Minibinder design against a SocA-like Panacea domain protein

The target is an antitoxin SocA-like Panacea domain-containing protein from Bacilli, possibly a single domain of it. Its site is mostly helical, with hydrophobic side chains next to several acidic ones. All binding effects described here come from predicted structures, and none from experiment.

Target sequence: MTKNIIDIAAAIHHLYQKVFQEDDLTEMKMHKLLYFAQKEHYRNFGQWLFDDDFEGWIHGPVNKKVRNAFKSLHEFDIDSLDLNEEYTIREVVHEYGKHSAGVLRNKSHDDFAYKRSRTNLSEDDPGQNIMNKEDILFDIQEEEIENDSESLC

Starting binder, 67 residues: EDEEERALEILLALARRSYRALIKALRNPDNDPKYERRIEYYKRKFRRTLEFIIEVIERRARRAAAQ

Modelled complex:
């Protein structure tokens, strides 16, 4: 069963505060963590973590529901997640949460799905085109190929 | 809890995939700078997956003892 993106954001926020013991998670960084959580979940389990979409805004992937709810995220019980969902959220907080929002933004900007959502937009166009799941899947598949082919060089 | 057991089986499969990828990478050493990053990536994935599986098993044991 696919979770709501707001529930996942609340889970990330809770775990982030627990792991880093700081309340410095910005909205910009939250959007990046959610984006990579969606990608990692599919990479690990072949399933999307949530059905909600991202839009390719000037500073990276954004979800409007999360943008509107970020300052009032509810309490969330991490133990209520399915085990594979919990694994993904823990992975993302530990592996991606240690990096700055700028590093994460740059990683997301390299993705085909992001670049395609920006097609025919100027660099300073705010843009709000959907990042298609098919394009995100293409990015996931290309990353797996690069990892394997680089080992064979 | 059949759902939890199924989830553990899936996580064990993920650990096995990470292990196989690590072994494949180690068998193809070269002087490519990305070789070491690839080794570290698969090592972290394998270790993280195993640690999570162990934590889940320990949680289940604690729940059973509390009943």
């Amino acid at each position: 069963m696919t979770k709501n993106i707001i529930d996942i954001a609340a889970a990330i926020h809770h775990l982030y505060q627990k792991v880093f013991q700081e309340d410095d998670l910005t909205e910009m960084k939250m959007h990046k963590l959610l984006y990579f959580a969606q990608k990692e979940h599919y990479r690990n389990f072949g399933q999307w973590l949530f059905d909600d979409d991202f839009e390719g805004w000037i500073h990276g992937p954004v979800n409007k529901k999360v943008r509107n709810a970020f300052k009032s995220l509810h309490e969330f019980d991490i133990d209520s997640l399915d085990l594979n969902e919990e694994y993904t959220i823990r992975e993302v907080v530990h592996e991606y949460g240690k990096h700055s929002a700028g590093v994460l933004r740059n990683k997301s900007h390299d993705d085909f799905a992001y670049k395609r959502s920006r097609t025919n937009l100027s660099e300073d166009d705010p843009g709000q085109n959907i990042m298609n799941k098919e394009d995100i899947l293409f990015d996931i598949q290309e990353e797996e190929i690069e990892n394997d082919s680089e080992s064979l060089c | 809890e059949d759902e939890e057991e199924r989830a553990l089986e899936i996580l064990l499969a993920l650990a096995r995939r990470s292990y196989r990828a690590l072994i494949k990478a180690l068998r193809n050493p070269d002087n490519d700078p990305k070789y070491e990053r690839r080794i570290e990536y698969y090592k972290r994935k394998f270790r993280r997956t195993l640690e999570f599986i162990i934590e889940v098993i320990e949680r289940r044991a604690r729940r059973a003892a509390a009943q």

The binder's first helix rests against target N44, F45, L83 and Y87, while its second runs along target L83 to E95. Each candidate is made from, and compared with, the best design so far, called the template. All mutations are in the binder.

The first candidate, V56A, trims a second-helix valine lying against target L83. It is predicted to be neutral. Alanine still reaches L83, as binder L8 now does, so the extra bulk seems dispensable.

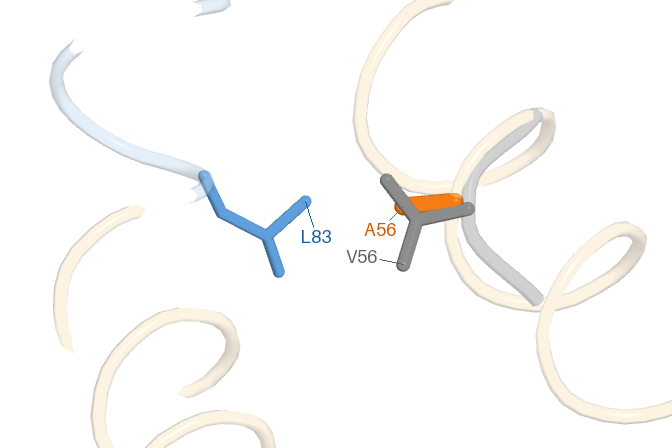
V56A beside target L83, with the old side chain gray, the new one orange and target residues blue. Only one of the repeated predictions is pictured each time, with dashes for its possible hydrogen bonds; the discussion ignores those that don't recur across predictions.

Next come A25V, Y42W and K45P. A25 has no steady contact and Y42 touches target N147, while K45 forms salt bridges to target E40 and E91 and a hydrogen bond to N44. Predicted affinity is about unchanged. The binder shifts: proline loses the lysine's bonds, W42 hydrogen-bonds to the N147 backbone, and binder K24 pairs with target E150. The new contacts may offset the lost ones.

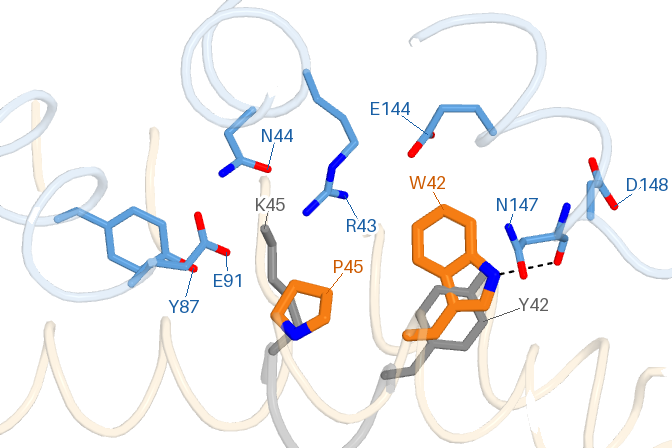
K45P and Y42W with target residues including N44, Y87, E91 and N147.

L11A shortens a first-helix leucine nestled against target F45 and Y87. The modelled interaction gets weaker. Alanine holds neither ring, which suggests that this patch needs a larger hydrophobic side chain.

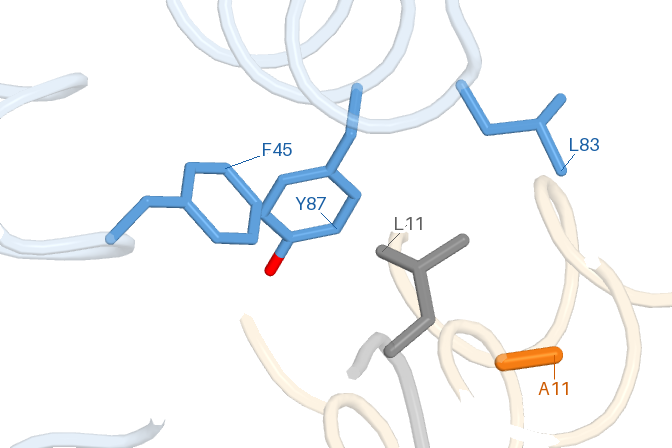
L11A with target F45, L83 and Y87.

K24E, K45M and F52L are tried together. K24 has no steady partner, K45 bonds to target E40, N44 and E91, and F52 lies across target L83, E86, Y87 and R90. The result is a large predicted loss. The binder takes a different pose, with M45 on target F45 and L52 on N44 and Y87. Changing two well-connected residues at once may be responsible, but their effects cannot be separated.

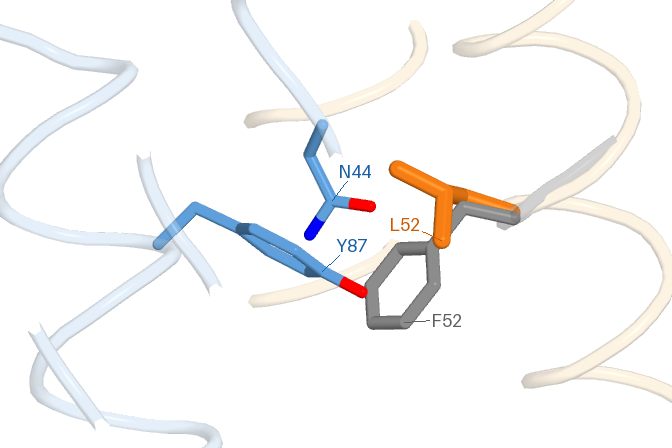
F52L with target N44 and Y87, the old binder overlaid on the new pose.

Y41H replaces a second-helix tyrosine with no steady hold on the target. The calculation shows no real preference. Histidine finds no partner either, consistent with a peripheral position in this template.

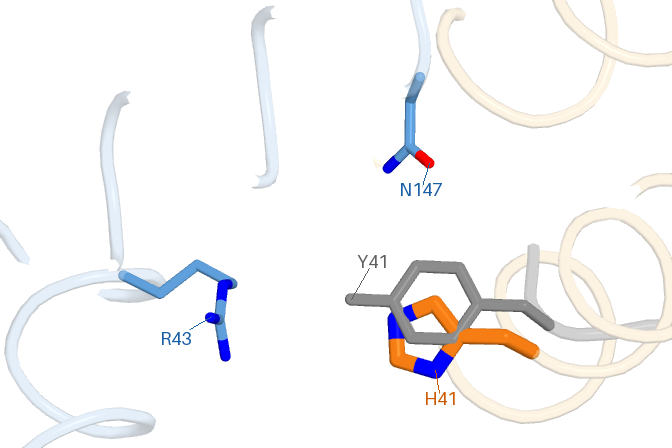
Y41H with target R43 and N147.

E1M changes the binder's N-terminal residue, which makes no lasting target contact. It is predicted to be beneficial and becomes the template. Methionine also stays clear of the target, so the contacts do not explain the gain.

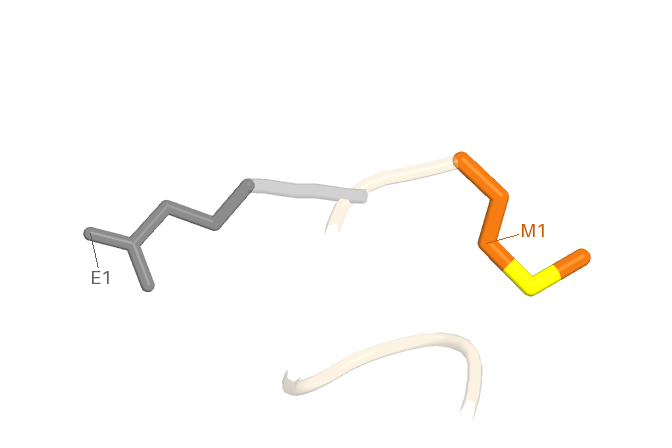
E1M, with the old binder overlaid on the new pose and no target residue near enough to draw.

The next candidate combines K24R, K45L and R59K. In this template K24 bonds to target D148 and touches L152, K45 retains its three polar partners, and R59 pairs with target E86 close to the like-charged R90. The combination is strongly disfavored by the calculation. No reliable binding arrangement emerges, so new contacts cannot be read. K45L, the only mutation here that removes a charge, is a plausible cause.

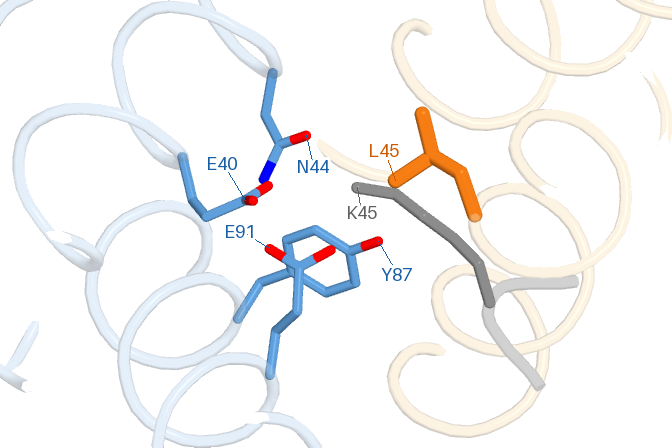
K45L with target E40, N44, Y87 and E91.

E3K, L14I and R59K alter a glutamate without steady contacts, a leucine against target N44, F45 and Y87, and the arginine paired with target E86. Predicted affinity stays about level. K3 pairs with target D82, I14 keeps the leucine's neighbours, and K59 turns to target D79. Binder R17 and K45 lose hydrogen bonds around target N44, perhaps cancelling the benefit of the added salt bridges.

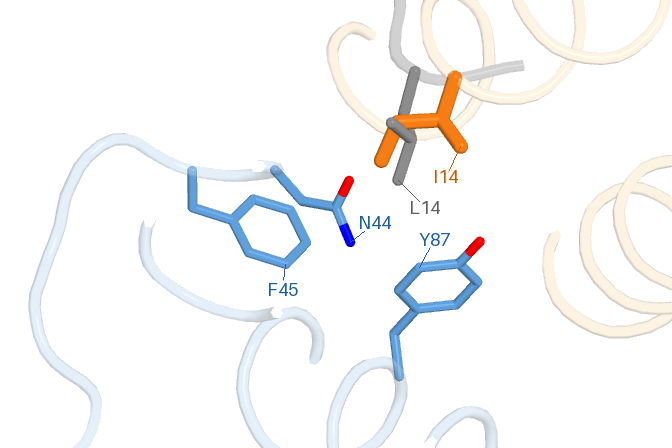
L14I with target N44, F45 and Y87.

E4D, K24R and R59K all preserve charge, at positions that meet target L83, D148 and E86 respectively. Predicted affinity decreases. D4 still touches L83. R24 keeps the salt bridge to D148 but loses L152 and a backbone hydrogen bond, and K59 again trades E86 for D79. Side-chain shape may matter as well as charge, though no single mutation can be blamed.

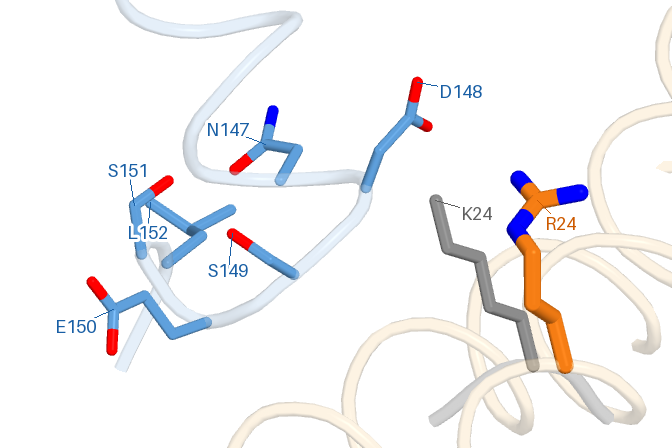
K24R with target N147 through L152.

K45L alone replaces the lysine bonded to target E40, N44 and E91. The modelled interaction gets much weaker. Leucine only grazes Y87 and E91, and binder R17 loses its hydrogen bonds to the backbone of target R43 and N44. In this template the lysine appears to support a polar network that leucine cannot maintain.

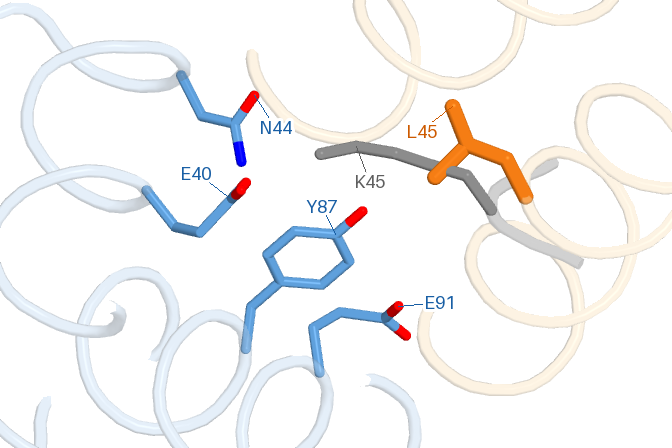
K45L alongside target E40, N44, Y87 and E91.

L14Y puts an aromatic ring in place of the leucine against target N44, F45 and Y87. It is predicted to be strongly deleterious. Tyrosine hydrogen-bonds to N44 but leaves both target rings, and binder R17 loses its backbone bonds. The space probably suits a compact aliphatic side chain better.

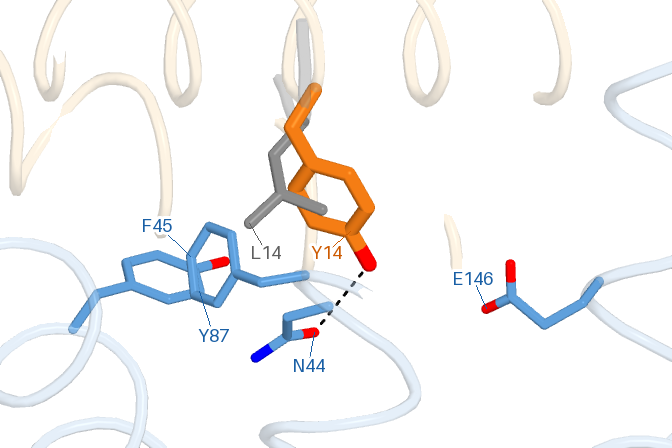
L14Y with target N44, F45, Y87 and E146.

E55L changes a second-helix glutamate that lacks a steady partner. The predicted effect is neutral. Leucine merely brushes target R90, probably burying too little surface to matter.

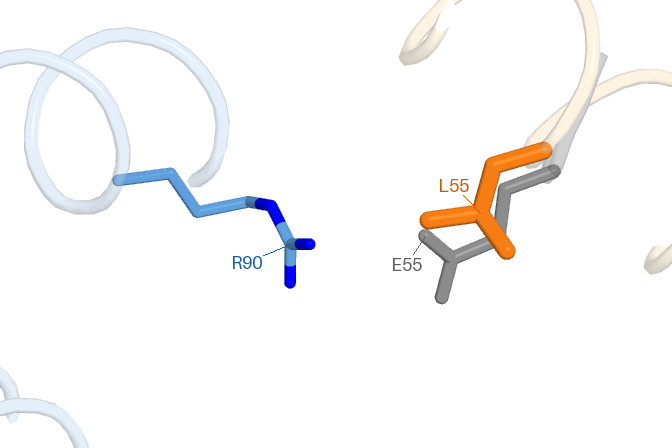
E55L beside target R90.

R17Q, Y42S and R59H come as a set. R17 hydrogen-bonds to the backbone of target R43 and N44, Y42 lightly touches target N147, and R59 pairs with target E86. Predicted affinity decreases sharply. None of the replacements holds a steady contact. Losing two arginines against an acidic target is a likely reason, though the individual costs are unknown.

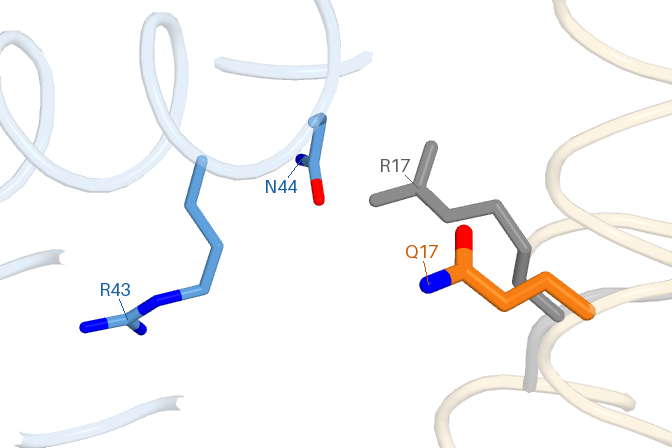
R17Q with target R43 and N44.

Another candidate joins E3K, L11I and L14I. E3 has no steady partner, both leucines meet target F45 and Y87, and L14 also touches N44. The set is favored by the calculation and becomes the template. K3 pairs with target D82, I11 keeps both rings, and I14 keeps N44 and Y87. Binder R48 gains a salt bridge to target E91 and Y41 reaches E95, while R17 and K45 lose their hydrogen bonds. Much of this also happens with E3K, L14I and R59K, which give no predicted gain. The difference could therefore come from adding I11, keeping R59, or both.

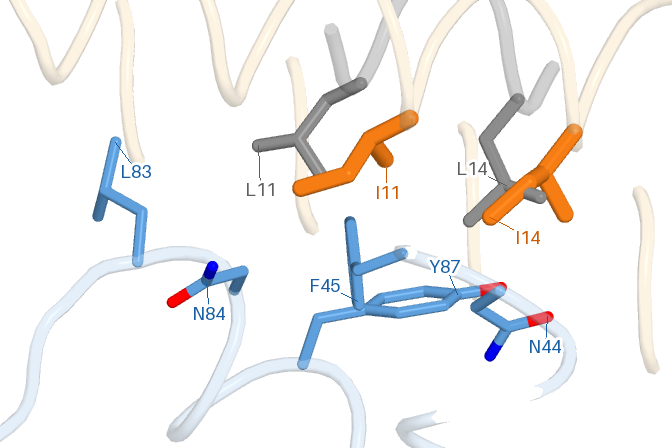
L14I and L11I with target N44, F45, L83, N84 and Y87.

E4D, now alone, shortens the glutamate resting on target L83. The modelled interaction is about as strong as before. Aspartate keeps the contact, so either length seems to serve.

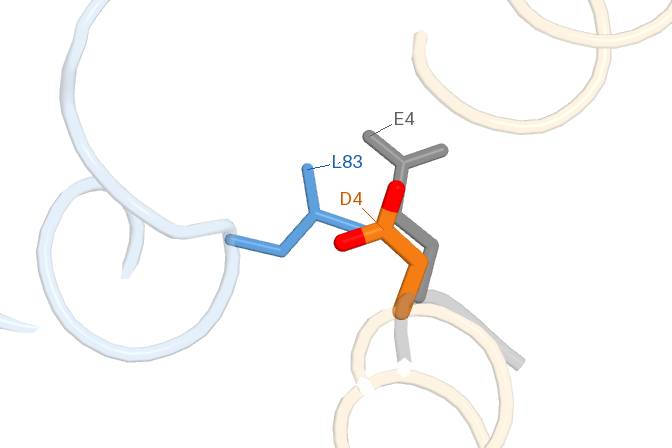
E4D beside target L83.

K24R alone replaces a lysine that has no steady contact in the current template. It is predicted to be neutral. Arginine is similarly unengaged, which probably leaves the interface undisturbed.

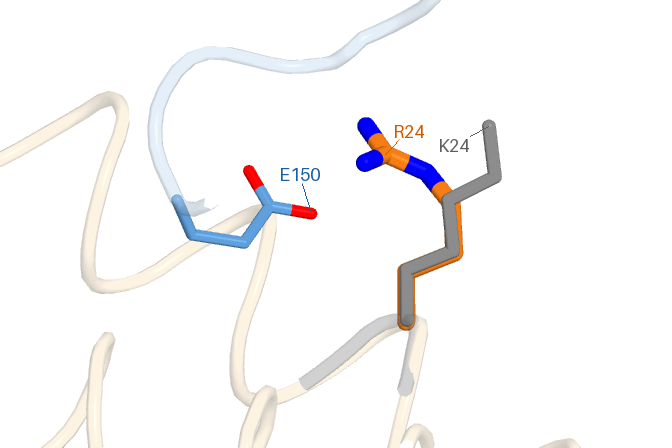
K24R with target E150.

K45L returns on this template, where the lysine's only partner is target E91. Predicted affinity changes little. Leucine again just skims Y87 and E91. The contrast with its earlier predicted loss may arise because the network around N44 is already gone and binder R48 also pairs with E91.

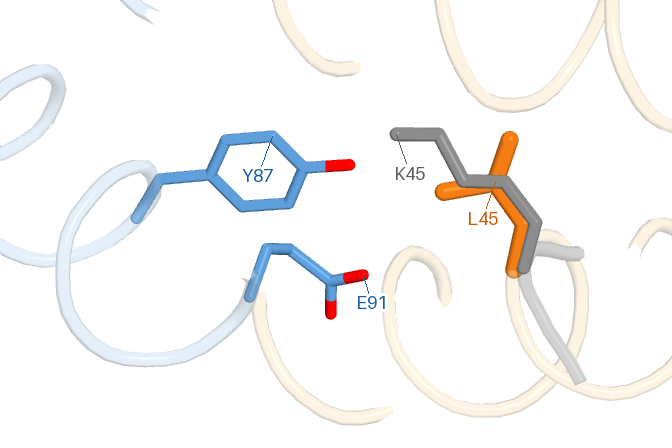
K45L with target Y87 and E91.

The best design overall carries E1M, E3K, L11I and L14I. It is favored over the start by the calculation, and its interface is predicted with confidence.

Final sequence: MDKEERALEIILAIARRSYRALIKALRNPDNDPKYERRIEYYKRKFRRTLEFIIEVIERRARRAAAQ

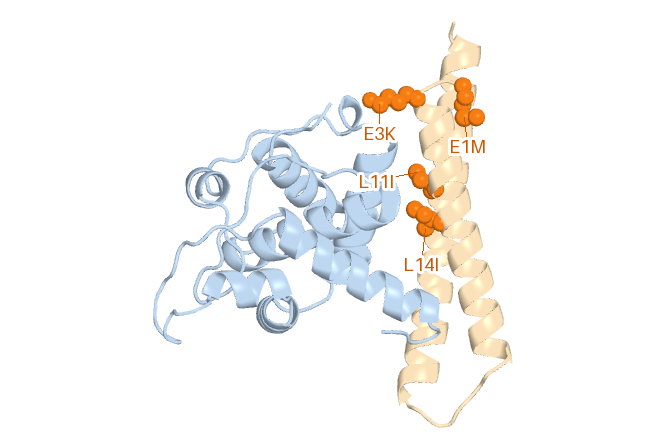
The whole final complex, with the target pale blue, the binder pale orange and side chains that differ from the start as orange spheres.

The predictions favor a binder that covers target F45 and Y87 with medium-sized aliphatic side chains at positions 10, 11 and 14. Leucine or isoleucine suits 11 and 14, whereas alanine at 11 and tyrosine at 14 are best avoided. On the second helix, T49 hydrogen-bonds to Y87 and F52 lies across E86, Y87 and R90, although neither is tested alone.

Around this core, the favored design sets positive side chains against the target's acids: K3 with D82, R44 and R48 with E95, K45 and R48 with E91, and R59 with E86. Replacing K45 with leucine is predicted to be costly when it also bonds to E40 and N44, and tolerable when it only shares E91. No candidate that replaces R59 gives a predicted gain, though each carries other mutations. Positions 4, 24, 41, 55 and 56 each accept a single substitution with little predicted effect on the template tested, and methionine is favored at position 1 without an evident structural reason.